# Editing a nanobody against PhoB

The target is the phosphate regulon transcriptional regulatory protein PhoB (SphR) from Actinomycetes.

Target sequence: MPAVRRLQLGSLTIDTGRLTVEIDDEEVHLTPTELRILMLLTEEPGNVYSREKMAYTVWGYQWAGDSRVVDVHIQRLRKKIGSTRIETVRGFGYRFAG

Starting nanobody, numbered sequentially along the chain: QVQLQESGGGLVQAGGSLRLSCAASGNISNILMMGWYRQAPGKERELVAGILDDGSTGYADSVKGRFTISRDNAKNTVYLQMNSLKPEDTAVYYCAVRLLLPGPGASTYEYWGQGTQVTVSS

Structure prediction before any mutation:
Amino acid sequence: MPAVRRLQLGSLTIDTGRLTVEIDDEEVHLTPTELRILMLLTEEPGNVYSREKMAYTVWGYQWAGDSRVVDVHIQRLRKKIGSTRIETVRGFGYRFAG
Amino acid sequence: QVQLQESGGGLVQAGGSLRLSCAASGNISNILMMGWYRQAPGKERELVAGILDDGSTGYADSVKGRFTISRDNAKNTVYLQMNSLKPEDTAVYYCAVRLLLPGPGASTYEYWGQGTQVTVSS
């Protein structure tokens, strides 16, 4: 893997080398799971990711837990980075909206 | 860079119990999930139980109510308590850890133990 990757999406900055997230140059602390989810959603901003795809990506192909645990982590992530940045696409999943 | 040390397998009669342990060491600061998988002869490896970084757990339907996964964060150790064992539980059980990022030079996010045999006699 490359040693450092920095992604700028408006006021949001994700640095995968340092494992940091900033909003308007202020660091926001994310858990490893929250960061992995944010990285997935921002790989192709605007794409819709199902709960199952998110659970597979974060915890593994055969995750047998309730995929709605994803909703808990999305809620926590929204509280940290702003509720409008992650959009629920009802019946389909989640996407990064800005 | 992650080492997994498993223990607790063996031979047990149906209805009995075993407790598996798996201690993780090395570069483990960014664990997303720890879990147990099993593989019986002629079958695909399947997730048995997993525990996430926030303590949430998940179980295969075939073991719900009989198996309990738990984690000691101070020791980076995951346990699988297996009660009411059935011959169908006979398999090699593998500990697994999933990391936030692959380690240096690695192409995968997952690390696996060598496996421990669990045999349940009727």

All structures and binding outcomes here are computed, and none has been measured.

## Candidate 1: p.Gly50Ser

Binder Gly50, in CDR2, only grazes target Trp63. Incorporating p.Gly50Ser is predicted to boost affinity.

Ser50 packs against Trp63, probably filling space that glycine leaves empty. CDR3 also settles differently, with binder Gly103 gaining a backbone hydrogen bond to target Thr16. This candidate becomes the current lead.

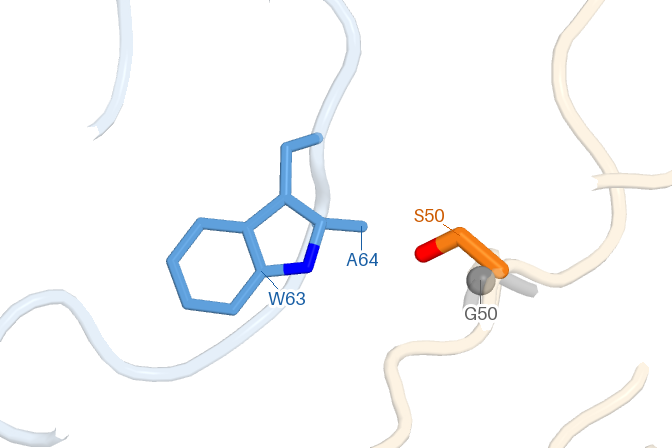
Close-up of p.Gly50Ser by target Trp63 and Ala64, with the old side chain gray, the new one orange and target residues blue. Only one of the repeated predictions is pictured each time, with dashes for its possible hydrogen bonds; the discussion ignores those that don't recur across predictions.

## Candidate 2: p.Leu32His/p.Ser50Thr

Binder Leu32, in CDR1, packs on target Pro32 and hydrogen-bonds through backbone to Trp59, while binder Ser50 rests on Trp63. Relative to the current lead, the pair makes a far poorer predicted binder.

His32 contacts target Thr33 and Val58 instead, and Thr50 only brushes Gln62 and Trp63. Binder Arg98 ends up near the like-charged target Arg36. Either larger side chain may be disturbing the fit.

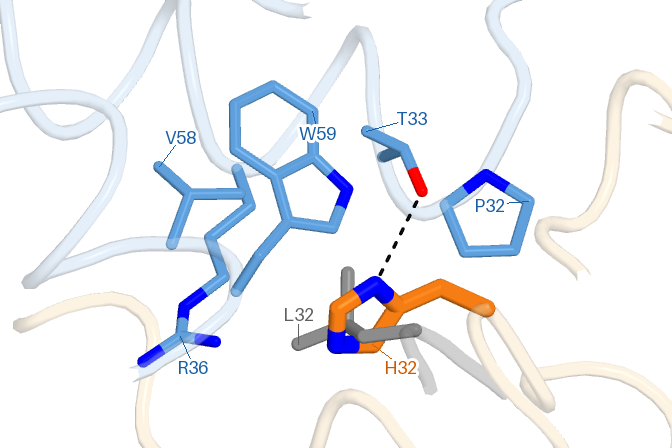
Close-up of p.Leu32His with target Pro32, Thr33, Arg36, Val58 and Trp59.

## Candidate 3: p.Leu52Trp

Binder Leu52, in CDR2, packs against target Trp59 and Trp63. With tryptophan here, the computed outcome for binding is a steep decline.

No reliable pose emerges. An indole ring is probably too bulky for the space beside the target's tryptophans.

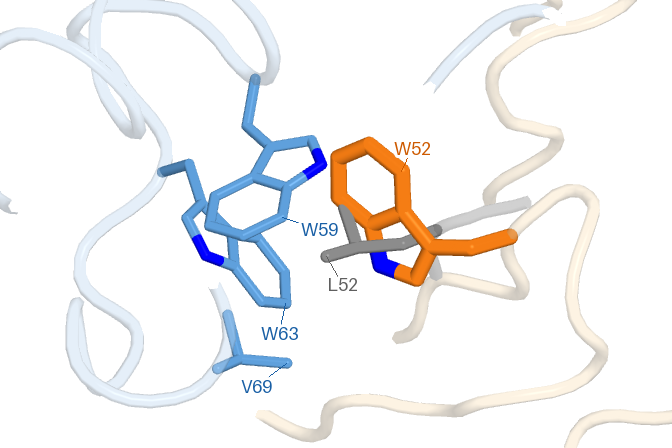
Close-up of p.Leu52Trp with target Trp59, Trp63 and Val69.

## Candidate 4: p.Met33Arg/p.Gly58Lys

Binder Met33, in CDR1, lightly touches target Trp59, and binder Gly58, in CDR2, skims Ala64 and Gly65. What these edits do is boost predicted binding.

Arg33 packs on Trp59 and hydrogen-bonds to its backbone. Lys58 lies against Trp63 and forms a salt bridge with target Asp66, while binder Ser50 gains a hydrogen bond to Trp63. Long basic side chains plausibly suit this patch because their stems can cover aromatic rings while their tips reach polar partners. The credit cannot be divided, and both edits enter the current lead.

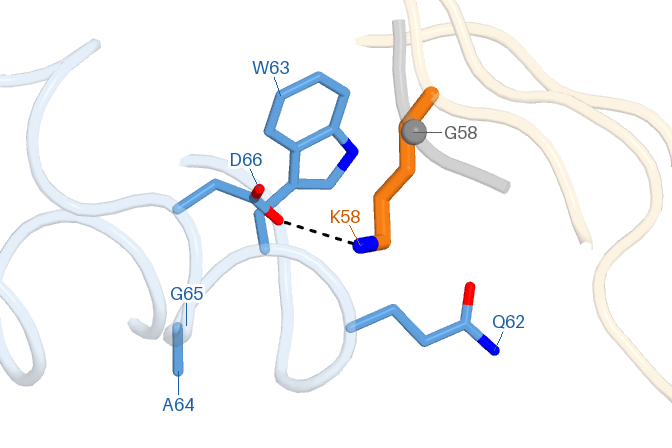
Close-up of p.Gly58Lys with target Gln62, Trp63, Ala64, Gly65 and Asp66.

## Candidate 5: p.Met34Glu/p.Pro104Arg

Binder Met34, in CDR1, has no stable target contact, and Pro104, in CDR3, grazes target Ala3, Val4, Arg5 and Thr16. In the model, the pair seems not to matter for binding.

Glu34 also makes no lasting contact, and Arg104 only brushes Arg5 and Thr16. Both positions appear peripheral to the interface. Neither edit is kept.

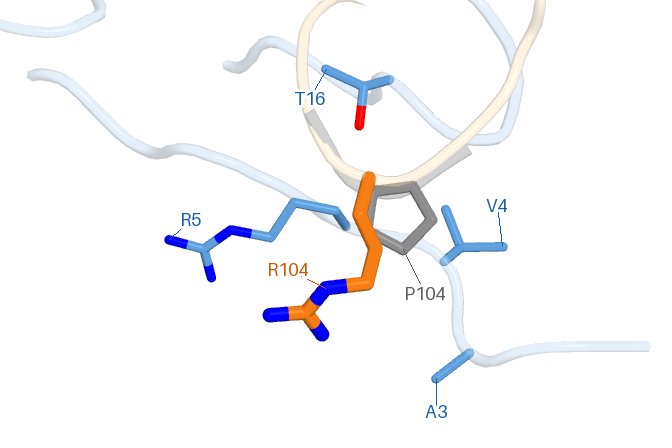
Close-up of p.Pro104Arg with target Ala3, Val4, Arg5 and Thr16.

## Candidate 6: p.Asp53Asn

Binder Asp53, in CDR2, hydrogen-bonds to the side chain and backbone of target Thr33. The predicted effect of p.Asp53Asn is a severe impairment.

The complex cannot be modelled with confidence. Thr33 sits near the start of a helix, where exposed backbone NH groups favor a carboxylate, so a neutral amide of similar shape may be a poor substitute.

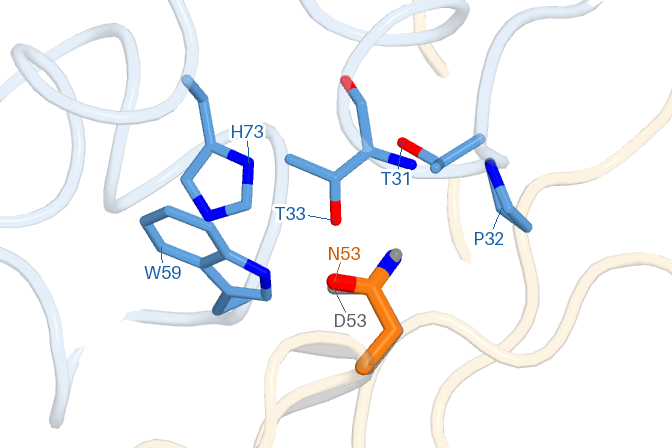
Close-up of p.Asp53Asn, overlaid on the current lead's pose, with target Thr31, Pro32, Thr33, Trp59 and His73.

## Candidate 7: p.Arg33Ala

Binder Arg33 packs on target Trp59 and hydrogen-bonds to its backbone. Incorporating p.Arg33Ala is expected to reduce affinity sharply.

Ala33 hardly reaches Trp59, the pose shifts, and framework residues Tyr37 and Leu47 lose target Gln62. This lone edit suggests that Arg33 helps hold the binder in register.

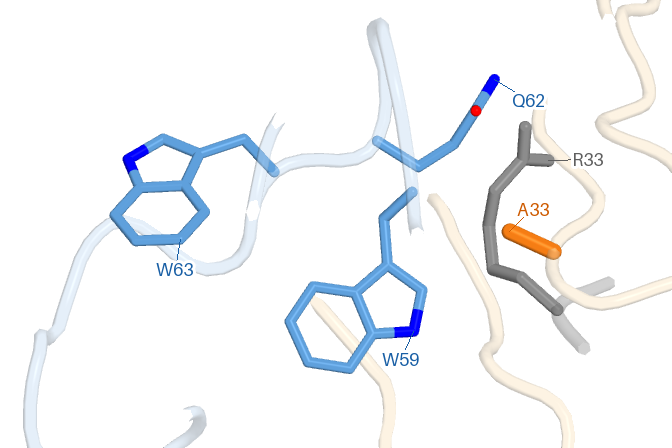
Close-up of p.Arg33Ala with target Trp59, Gln62 and Trp63.

## Candidate 8: p.Gly103Gln

Binder Gly103, in CDR3, hydrogen-bonds through its backbone to target Thr16. Relative to the current lead, p.Gly103Gln gives a much poorer predicted binder.

There is no dependable pose. The close backbone approach may leave no room for a side chain, or may require angles that glycine adopts most easily.

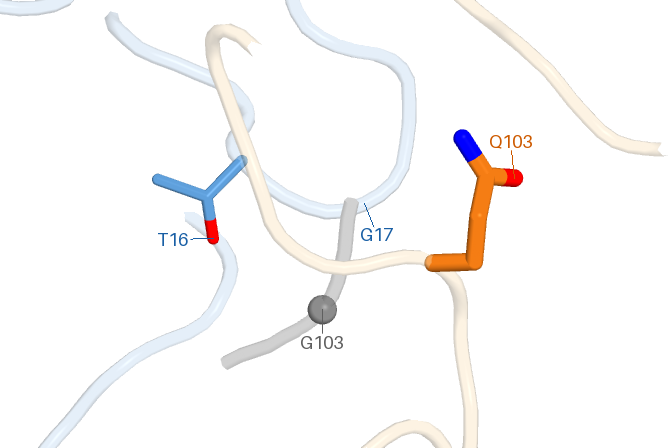
Close-up of p.Gly103Gln, overlaid on the current lead's pose, with target Thr16 and Gly17.

## Candidate 9: p.Gly103Ser

Serine now replaces the same binder glycine, whose backbone pairs with target Thr16. The modelled outcome for binding is a large decline.

Ser103 holds no stable target contact. Binder Pro102 also loses target Gly17, and Leu100 loses Leu35. Since even a small side chain unseats the loop, the requirement seems to be for glycine itself.

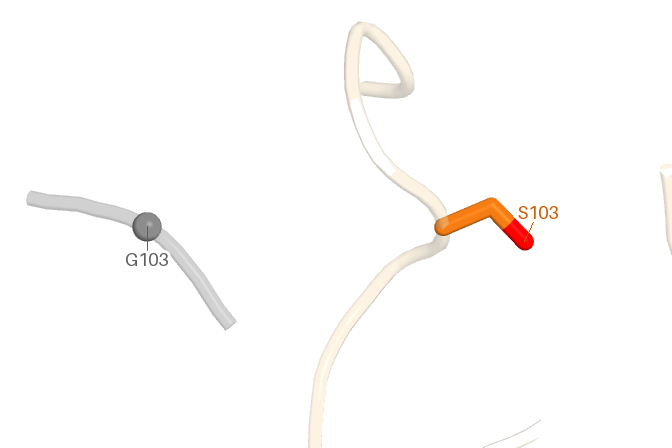
Close-up of p.Gly103Ser, with the old binder overlaid on the new pose and no target residue near enough to draw.

## Candidate 10: p.Thr57Lys/p.Gly103Asn

Binder Thr57, in CDR2, grazes target Trp63, and Gly103 bonds to Thr16. Together, these edits greatly reduce predicted binding.

No credible pose is found. Given the previous glycine replacements, Asn103 could explain this alone, so little is learned about Lys57.

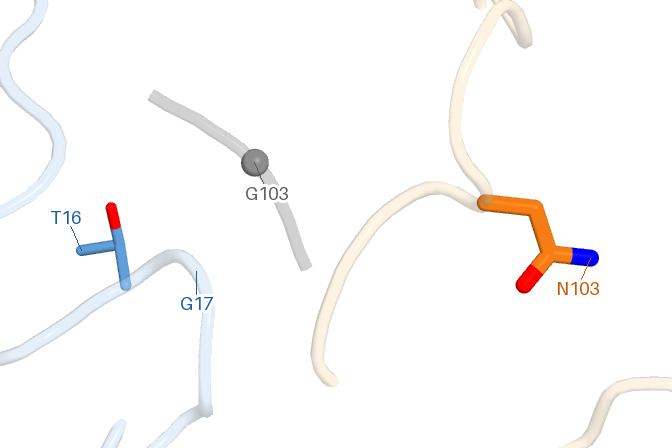
Close-up of p.Gly103Asn, overlaid on the current lead's pose, with target Thr16 and Gly17.

## Candidate 11: p.Ile31Asp/p.Leu52Met

Binder Ile31, in CDR1, lightly touches target Pro32, while Leu52 packs on Trp59, Trp63 and Val69. In the model, this pair seems to hurt binding.

Asp31 and Met52 keep the same partners, so their own contacts do not explain the decline. Elsewhere, binder Asn30 loses target Leu19 and Pro32, and binder Tyr37 loses Gln62. Either edit could be responsible.

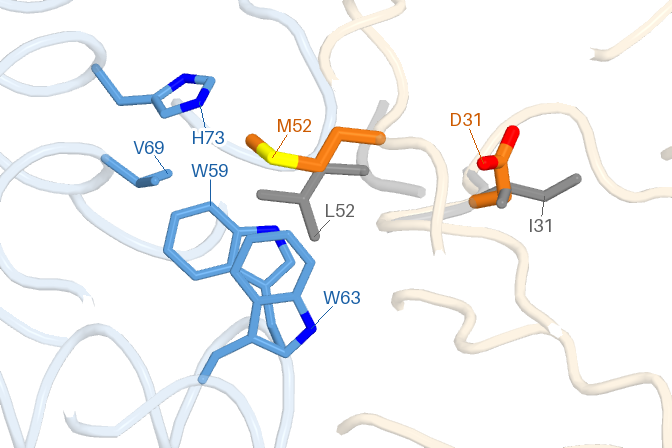
Close-up of p.Ile31Asp/p.Leu52Met with target Trp59, Trp63, Val69 and His73.

## Candidate 12: p.Asp54Thr/p.Thr57Ser

Binder Asp54, in CDR2, packs and hydrogen-bonds with target His73 and forms a salt bridge with Arg76. Binder Thr57 skims Trp63. The computed verdict on these edits is a major impairment.

The pose is uncertain. Removing the negative charge facing Arg76 is the likelier cause, although neither edit is tested alone.

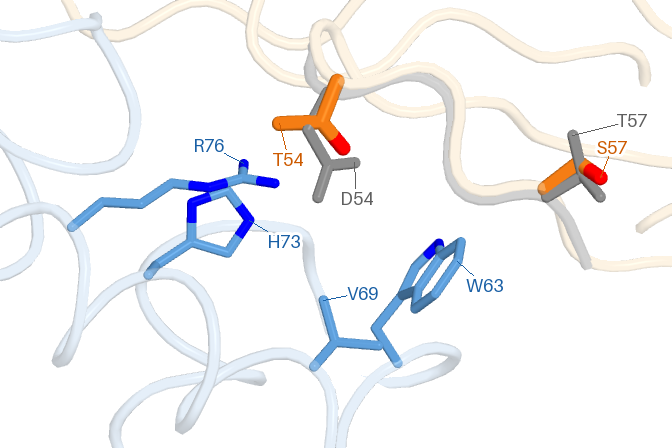
Close-up of p.Asp54Thr/p.Thr57Ser, overlaid on the current lead's pose, with target Trp63, Val69, His73 and Arg76.

## Candidate 13: p.Leu32Phe

Binder Leu32 now packs on target Pro32 and Val58. Incorporating p.Leu32Phe is predicted to reduce affinity substantially.

No trustworthy pose results. Phenylalanine is still hydrophobic, so shape is the probable problem. Together with the histidine in candidate 2, it suggests that a rigid ring fits poorly here.

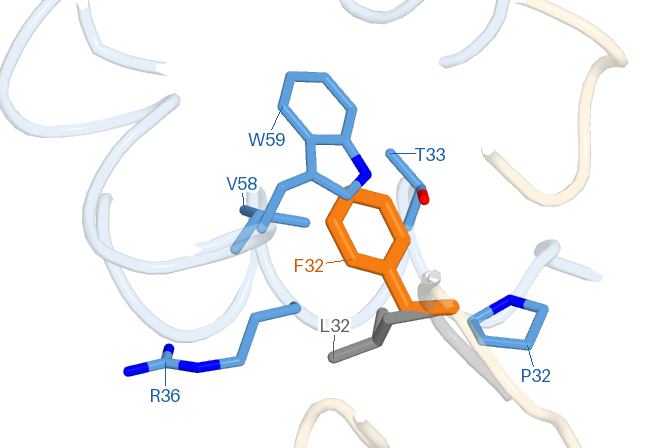
Close-up of p.Leu32Phe, overlaid on the current lead's pose, with target Pro32, Thr33, Arg36, Val58 and Trp59.

## Candidate 14: p.Arg33Ala/p.Lys58Gly

Binder Arg33 engages target Trp59, and Lys58 packs on Trp63 while pairing with Asp66. Relative to the current lead, these edits make a far poorer predicted binder.

Ala33 and Gly58 only skim the target, the pose moves, and binder Ser50 loses its hydrogen bond to Trp63. Because p.Arg33Ala is already very costly alone, the contribution of Lys58 remains unresolved.

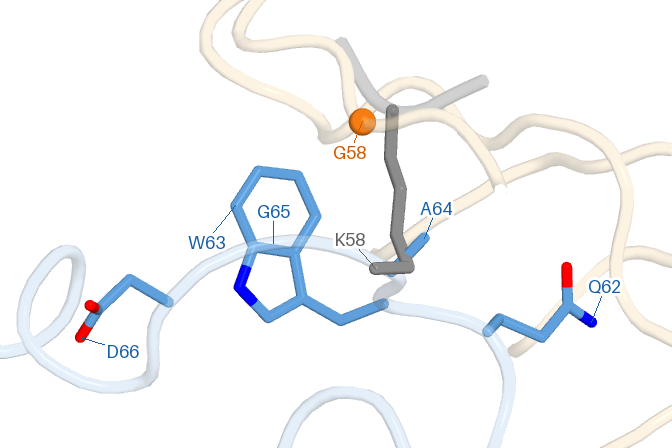
Close-up of p.Lys58Gly with target Gln62, Trp63, Ala64, Gly65 and Asp66.

## Candidate 15: p.Leu52Tyr/p.Thr57Phe

Binder Leu52 sits among target Trp59, Trp63 and Val69, and Thr57 brushes Trp63. With aromatics at both positions, the predicted outcome for binding is a steep decline.

The model settles on no convincing pose. Tyr52 may crowd the site as tryptophan appears to, though Phe57 could contribute.

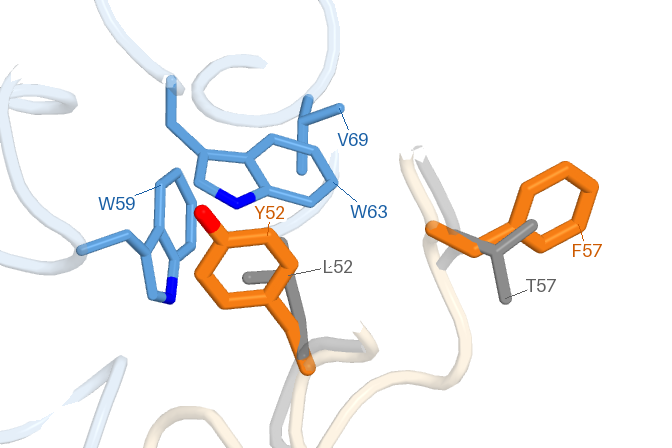
Close-up of p.Leu52Tyr/p.Thr57Phe, overlaid on the current lead's pose, with target Trp59, Trp63 and Val69.

## Candidate 16: p.Leu52Asn/p.Gly105Ile

Binder Leu52 packs on target Trp59, Trp63 and Val69, while Gly105, in CDR3, makes backbone hydrogen bonds to Val4 and Thr16. What these edits do is markedly reduce predicted binding.

Asn52 retains only Trp59, and Ile105 makes no stable contact. A polar residue in a hydrophobic site and a branched residue in a close-fitting loop are both plausible causes.

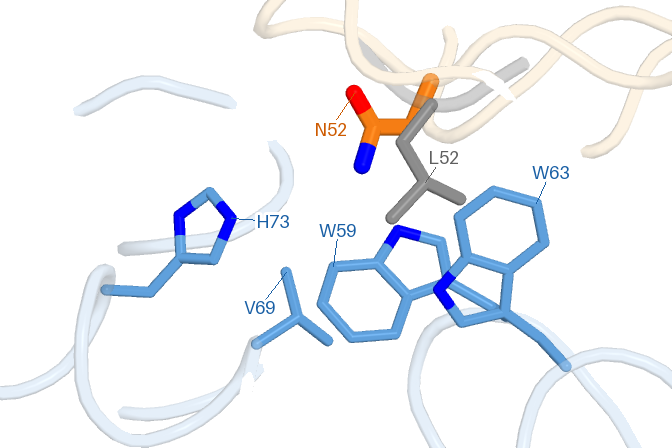
Close-up of p.Leu52Asn with target Trp59, Trp63, Val69 and His73.

## What this target wants from a binder

The best design is candidate 4, carrying p.Met33Arg/p.Gly50Ser/p.Gly58Lys. It is predicted to bind far better than the starting nanobody, with a confidently modelled interface.

Final sequence: QVQLQESGGGLVQAGGSLRLSCAASGNISNILRMGWYRQAPGKERELVASILDDGSTKYADSVKGRFTISRDNAKNTVYLQMNSLKPEDTAVYYCAVRLLLPGPGASTYEYWGQGTQVTVSS

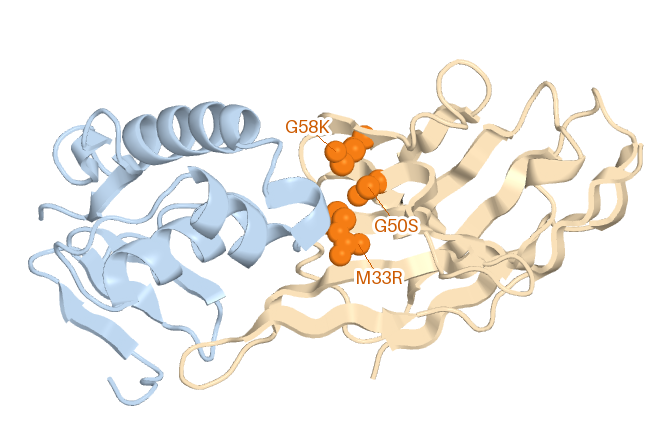
The whole final complex, with the target pale blue, the binder pale orange and side chains that differ from the start as orange spheres.

Around target Trp59 and Trp63, the predictions favor close packing by non-aromatic side chains: a small serine at binder position 50, leucine at 52, and long basic residues at 33 and 58. Arg33 reaches the Trp59 backbone, and Lys58 reaches Asp66. Binder Leu32 suits the neighboring surface at target Pro32 and Val58.

They also favor carboxylates in CDR2: Asp53 against target Thr33 and, on less direct evidence, Asp54 against His73 and Arg76.

In CDR3, they favor glycine at 103, and probably 105, letting the backbone bond to target Thr16 and Val4. Binder Arg98, which bonds to the backbone of target Thr57 and Val58, and Leu100, which packs on Leu19, Leu35, Arg36 and Met39, also carry the modelled interface but are never edited.

The predictions argue against rings at binder positions 32 and 52, trimming Arg33 to alanine, neutralizing the CDR2 aspartates, and adding a side chain at 103.